# Antibody Fv design against an HTH merR-type domain-containing protein

The target was an HTH merR-type domain-containing protein from a Bacteroidota bacterium.

Target sequence: MPSTKRYYTLSEIATLLHVPEYQARRWVRLFLALPPRKMYRIPAESLPLLQKVRTGVYVHRLRGQELRAFVEGKANLPTAVDYPTLLRTLLAEIEACLKELGDPPLKEP

Starting Fv, numbered sequentially along each chain: VH: EVKLVESGGGLVKPGGSLKLSCAASGFDLDEYEMSWVRQTADKRLEWVASIYLSGFIYYSGSVKGRFTISRDIARNILYLQMSSLRSEDTAMYYCARDDDPTDTIAYWGQGTLVTVSA VL: DVVVTQTPLSLPVSLGDQASISCRSSQSLLGNDGYNNLEWYLQKPGQSPKLLIYKASNRLSGVPDRFSGSGSGTDFTLKISRVEAEDLGVYYCFQDLQVPLTFGGGTKLEIK

All structures and outcomes here came from computed predictions of the interface, and no affinity was measured.

## Step 1: heavy-chain Glu33→Tyr

This mutation replaced an acid in CDR-H1 with an aromatic ring. The starting design had no reliable docked position, so Glu33 had no contacts that could be trusted.

By the model, the variant was less likely to bind, and the starting design remained the incumbent. Tyr33 could not be placed reliably either. Giving up a negative charge may have been costly against an arginine-rich target, but no contacts were available to test that idea.

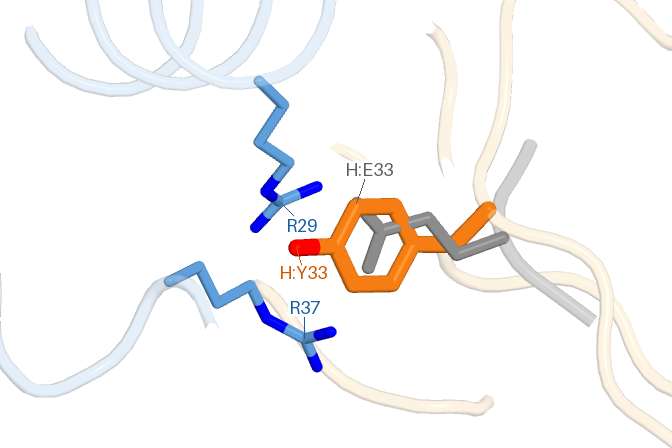
Heavy-chain Glu33→Tyr is shown with target Arg29 and Arg37, with the old side chain in gray, the new one in orange and target residues in blue. Each close-up shows one of several predicted models, with close polar atoms joined by dashes; the text goes by what most predictions agree on, which may be fewer bonds.

## Step 2: heavy-chain Glu31→Gln

Glu31, another CDR-H1 acid with no established partner, became its neutral amide.

The predicted chance of binding stayed about the same, and the mutation was not kept. The docking remained uncertain, so the result said little about what this charge could do in a settled interface.

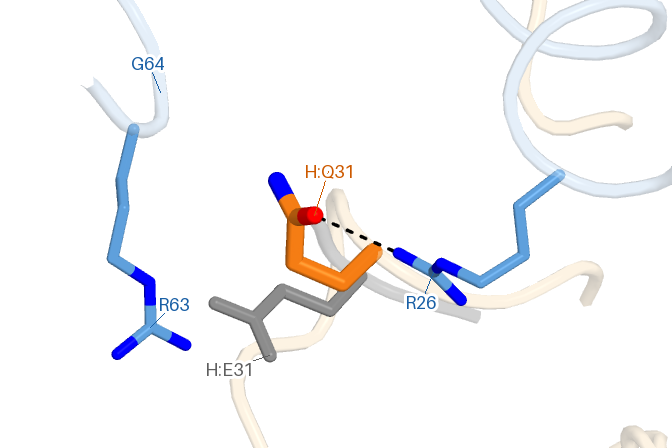
Heavy-chain Glu31→Gln is shown with target Arg26, Arg63 and Gly64.

## Step 3: light-chain Leu97→Ile

In CDR-L3, Leu97 had no dependable contacts. Isoleucine kept its size and hydrophobicity while moving the branch closer to the backbone.

The model found binding about as likely as before, and the incumbent stood. Such a modest change of shape apparently offered nothing that could anchor the antibody.

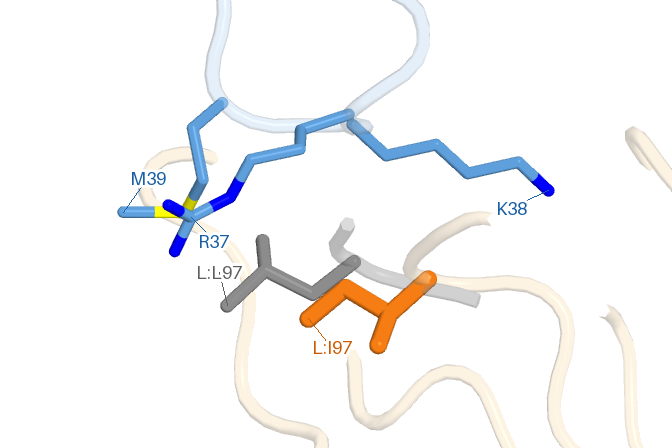
Light-chain Leu97→Ile is shown with target Arg37, Lys38 and Met39.

## Step 4: heavy-chain Leu53→Ile + Asp103→Asn

This step reshaped a hydrophobic residue in CDR-H2 and neutralized an acid in CDR-H3. Neither original residue had a known partner.

Binding became less likely in the model, so both mutations were discarded. The variant still lacked a trustworthy pose. Removing an acid was a plausible cause, although the two changes could not be separated.

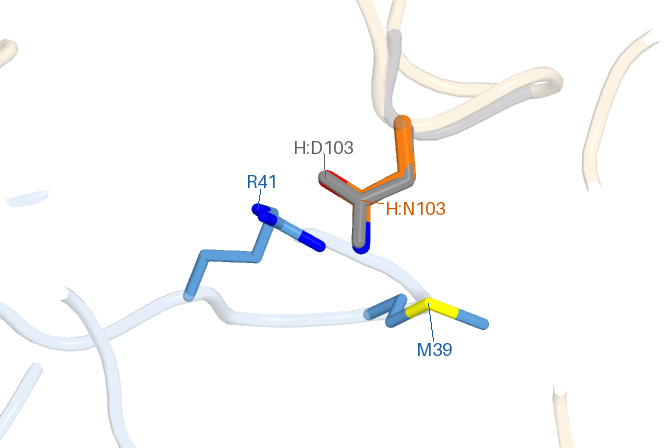
Heavy-chain Asp103→Asn is shown with target Met39 and Arg41, with the old binder laid onto the new pose.

## Step 5: heavy-chain Tyr58→Ile + light-chain Asn37→Gln

An aromatic residue in CDR-H2 became aliphatic, and an amide in CDR-L1 grew by one carbon. The contacts of both were undefined in the incumbent.

The pair left the modelled likelihood of binding essentially unchanged and was dropped. With the complex still unresolved, no structural explanation was possible.

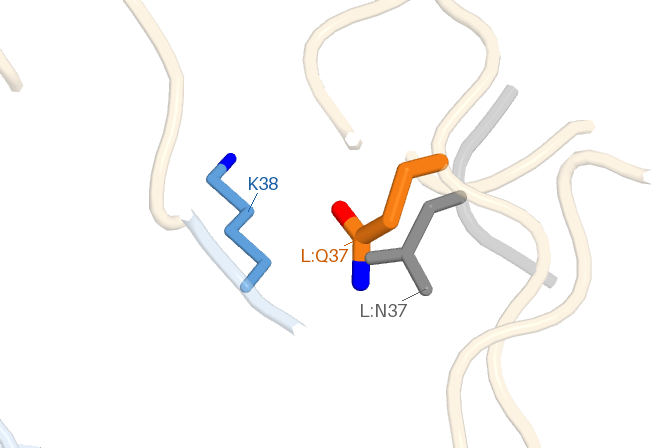
Light-chain Asn37→Gln is shown with target Lys38.

## Step 6: heavy-chain Glu31→Arg + light-chain Val99→Ile

Here the charge at CDR-H1 position 31 was reversed, and a CDR-L3 valine was slightly enlarged. Neither site had a reliable contact beforehand.

According to the model, this variant was neither more nor less likely to bind, and it was set aside. It also failed to dock convincingly. Position 31 had now tolerated both neutral and positive side chains, perhaps because there was no settled interface to disturb.

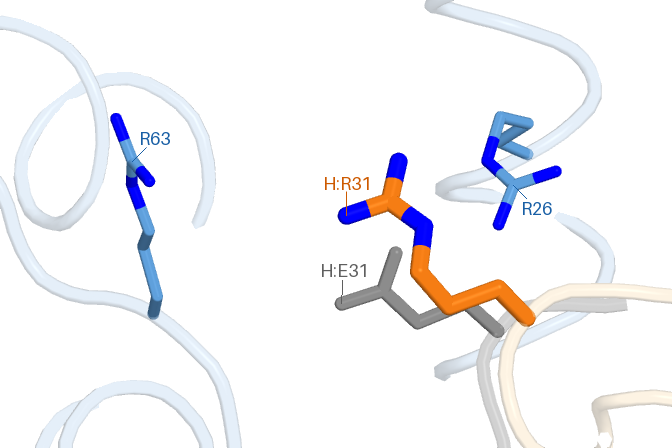
Heavy-chain Glu31→Arg is shown with target Arg26 and Arg63.

## Step 7: light-chain Leu30→Val

This mutation shortened a hydrophobic side chain in CDR-L1 that had no identifiable target partner.

Predicted binding hardly moved, leaving the starting design as the incumbent. The pose was again too uncertain to give Val30 any role.

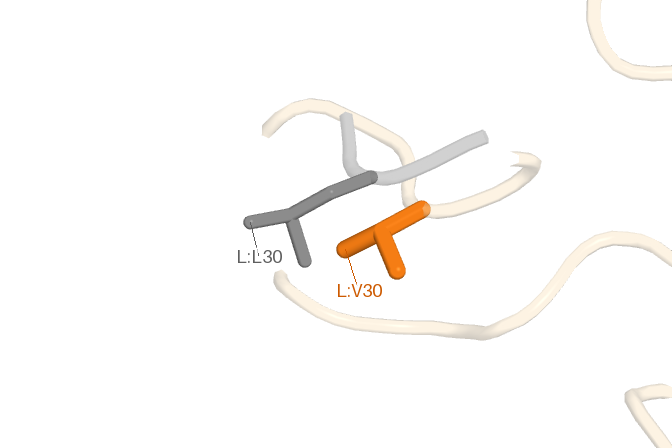
Light-chain Leu30→Val is shown, with no target residue close enough to be drawn.

## Step 8: heavy-chain Ser54→Trp + Asp100→Glu

A small polar residue in CDR-H2 became a large aromatic one, and a CDR-H3 acid gained a carbon of reach. Neither Ser54 nor Asp100 had contacts that could be assigned.

The model judged this variant more likely to bind, and it became the incumbent, now with a well-defined pose. Trp54 lay against target Leu30, Phe31, Leu32 and Ala33, where a helix gave way to a loop, and hydrogen-bonded to the backbone of Arg29 and Leu32. Glu100 formed a salt bridge with target Arg29, rested against Arg26 and made a backbone hydrogen bond with Arg25.

Tryptophan suits a helix end because it combines a broad nonpolar face with an NH that can donate to exposed carbonyls. The longer acid may also have reached the arginines more easily. Either mutation, or both, could have settled the pose.

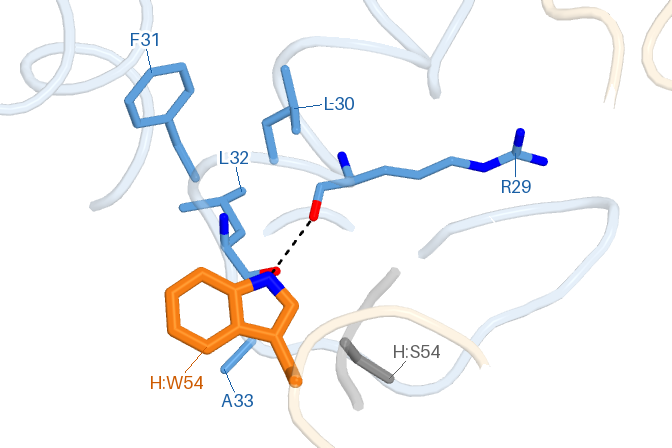
Heavy-chain Ser54→Trp is shown with target Arg29, Leu30, Phe31, Leu32 and Ala33, with the old binder laid onto the new pose.

## Step 9: heavy-chain Tyr52→Ser

Tyr52 in CDR-H2 rested against target Pro36. Serine retained a hydroxyl but removed the ring.

The variant was far less likely to bind, by the model, and was rejected. The complex no longer had a reliable pose. Aromatic rings stack well on proline, and losing that surface probably removed an important support.

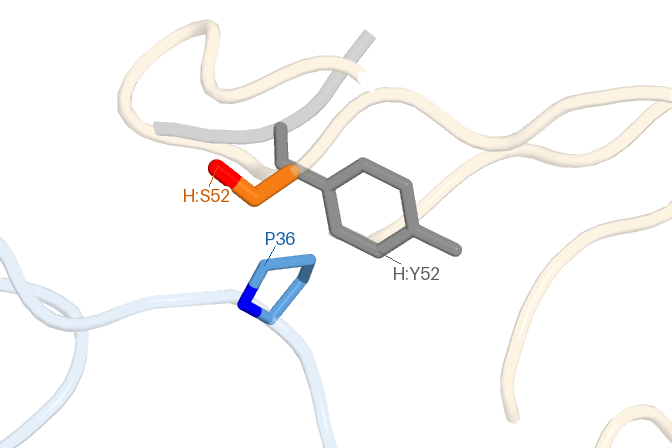
Heavy-chain Tyr52→Ser is shown with target Pro36.

## Step 10: light-chain Asn32→Met

Asn32 in CDR-L1 touched target Met39. The mutation put a longer, nonpolar side chain in its place.

The modelled likelihood of binding fell sharply, so Asn32 stayed. No dependable docking survived. Pairing two methionines might have seemed reasonable, and the contacts did not explain the loss. The compact asparagine may have fitted the space better or helped shape its own loop.

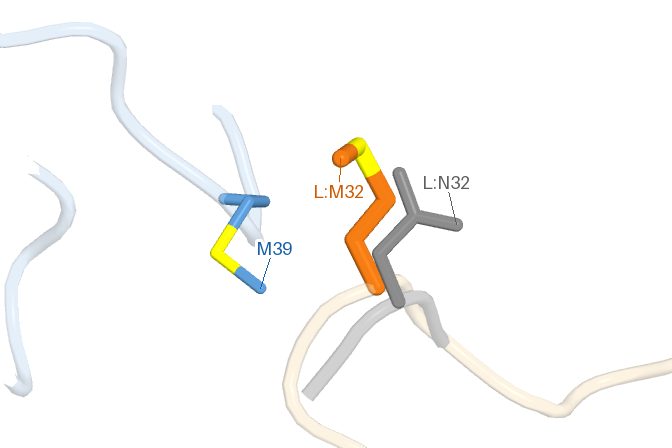
Light-chain Asn32→Met is shown with target Met39, with the variant laid onto the earlier design's pose.

## Step 11: heavy-chain Tyr52→Asp

The tyrosine lying against target Pro36 was now exchanged for a short acid.

In the model, binding was much less likely, and the incumbent was retained. As with serine, the pose became unreliable. Both replacements lacked the ring, which suggested that this site needed packing surface and that a negative charge could not substitute, however basic the nearby target surface was.

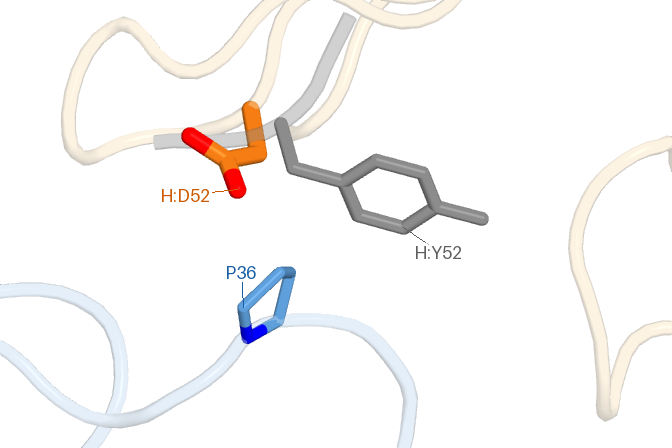
Heavy-chain Tyr52→Asp is shown with target Pro36.

## Step 12: light-chain Asn37→Tyr

Asn37 in CDR-L1 lay against target Lys38. Tyrosine replaced its small amide with a phenolic ring.

This design came out more likely to bind in the model and took over as the incumbent. Tyr37 kept the same partner, while elsewhere heavy-chain Asp98 lost its salt bridge with target Arg29. A ring can cover more of a lysine's hydrocarbon stem than an amide can, which may have outweighed that loss. The glutamine in step 5 offered no such face, though it was tested with another mutation and without a settled pose.

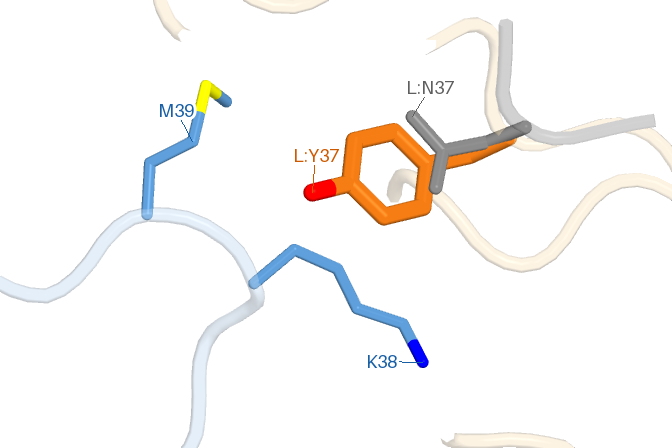
Light-chain Asn37→Tyr is shown with target Lys38 and Met39.

## Step 13: heavy-chain Glu33→Asp + Asp98→Tyr

Both positions faced target Arg29. Glu33 in CDR-H1 lay against it and formed a salt bridge, whereas Asp98 in CDR-H3 only grazed it.

Together the mutations made binding more likely by the model, and both were carried forward. Asp33 preserved the salt bridge with a shorter side chain, and Tyr98 packed against the arginine. Heavy-chain Glu100 gained packing with target Tyr22 and Arg25 and a hydrogen bond to the Arg26 backbone. Meanwhile, heavy-chain Glu31 and Tyr32 lost hydrogen bonds with Arg26, and heavy-chain Asp103 lost its salt bridge with Arg29.

Arg29 may have had enough acidic partners already, making an aromatic neighbour more useful than another carboxylate. Unlike step 1, this change also kept the charge at position 33. Neither mutation was tested alone, so the credit belonged to the pair.

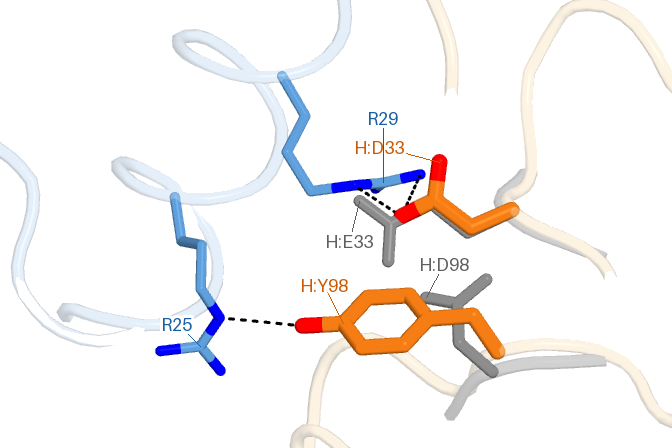
Heavy-chain Glu33→Asp + Asp98→Tyr is shown with target Arg25 and Arg29.

## Step 14: light-chain Tyr35→Arg

Tyr35 in CDR-L1 made only glancing contact with target Glu21. Arginine introduced a long, positively charged side chain.

The model put the chance of binding at about the incumbent's level, and Tyr35 was kept. Arg35 formed a salt bridge with Glu21 but also approached the like charge of target Arg25. Heavy-chain Asp103 lost its salt bridge with Arg25, while an unfavorable approach between light-chain Lys55 and Arg25 disappeared. These gains and losses probably cancelled, a reminder to judge a new salt bridge together with its surroundings.

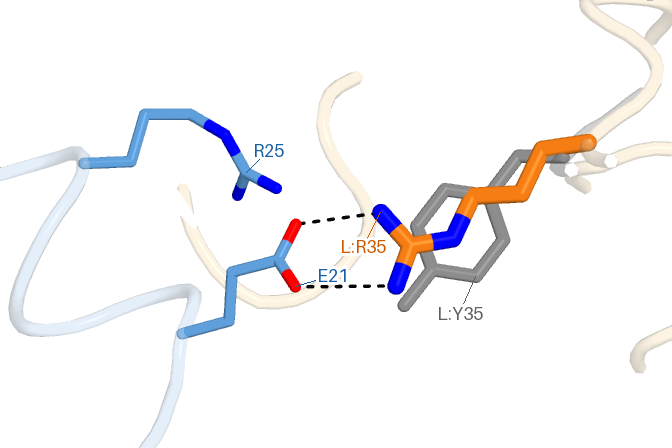
Light-chain Tyr35→Arg is shown with target Glu21 and Arg25.

## Step 15: heavy-chain Tyr52→Pro + light-chain Tyr37→Trp

Heavy-chain Tyr52 rested on target Pro36, and light-chain Tyr37 on target Lys38. The first became proline, and the second a bulkier aromatic residue.

The model made this variant far less likely to bind, and neither mutation was adopted. The defined pose was lost. Removing Tyr52 could have been enough, given steps 9 and 11, and proline may also have distorted CDR-H2. The effect of Trp37 alone remained unknown.

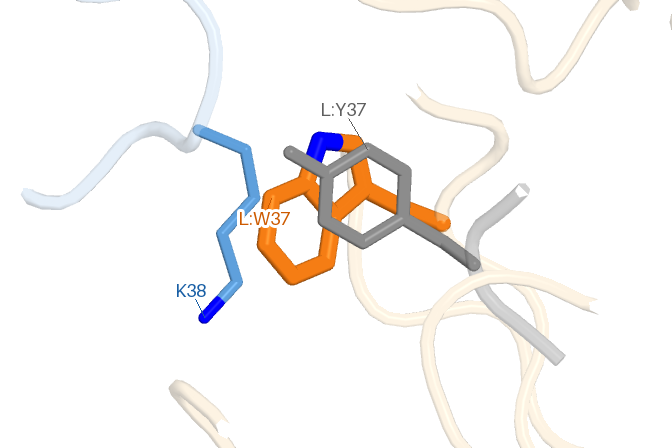
Light-chain Tyr37→Trp is shown with target Lys38.

## The final design

The best design came from step 13 and carried heavy-chain Glu33→Asp + Ser54→Trp + Asp98→Tyr + Asp100→Glu, together with light-chain Asn37→Tyr. By the model, it was far more likely to bind than the starting Fv, and its interface was predicted with confidence.

Final Fv: VH: EVKLVESGGGLVKPGGSLKLSCAASGFDLDEYDMSWVRQTADKRLEWVASIYLWGFIYYSGSVKGRFTISRDIARNILYLQMSSLRSEDTAMYYCARYDEPTDTIAYWGQGTLVTVSA VL: DVVVTQTPLSLPVSLGDQASISCRSSQSLLGNDGYNYLEWYLQKPGQSPKLLIYKASNRLSGVPDRFSGSGSGTDFTLKISRVEAEDLGVYYCFQDLQVPLTFGGGTKLEIK

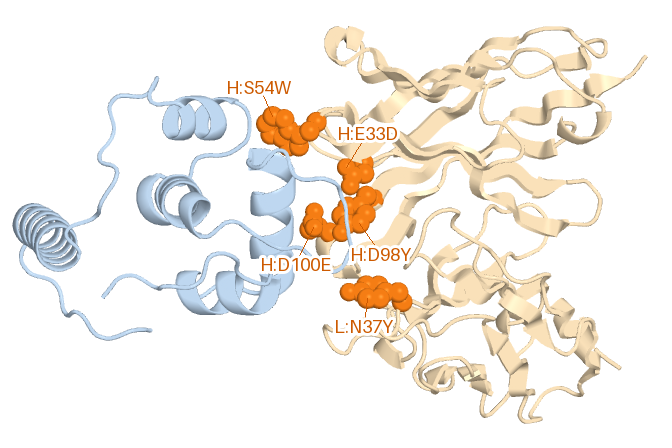
The whole final complex is shown with the target in pale blue, the binder in pale orange and the side chains that differ from the start as orange spheres.

## What the predictions favored against this target

On the target's basic helix, the predictions favored heavy-chain acids backed by aromatic packing. Glu31 paired with target Arg26, Asp33 with Arg29, Glu100 with Arg25 and Arg29, and Asp103 with Arg25 and the loop residue Lys38. Heavy-chain Tyr32 and Tyr98 lay against target Arg26 and Arg29, respectively.

At the helix end and the following loop, they favored large nonpolar surfaces from heavy-chain CDR-H2. Trp54 covered target Leu30 through Ala33 and hydrogen-bonded to the backbone, Leu53 touched Arg29 and Leu30, and Phe56 covered Leu34 through Pro36. Tyr52 and Tyr58 also met target Pro36, with the ring at position 52 having the clearest support from the mutations.

In the light chain, the favored arrangement placed Tyr37 and Asp96 against target Lys38, supplying a ring and a countercharge, with compact Asn32 and Asp33 beside target Met39.

The predictions argued against removing the ring at heavy-chain position 52 or putting methionine at light-chain position 32. More tentatively, they discouraged neutralizing heavy-chain positions 33 and 103. Adding positive charge near target Arg25 brought no predicted benefit, even when it created a salt bridge.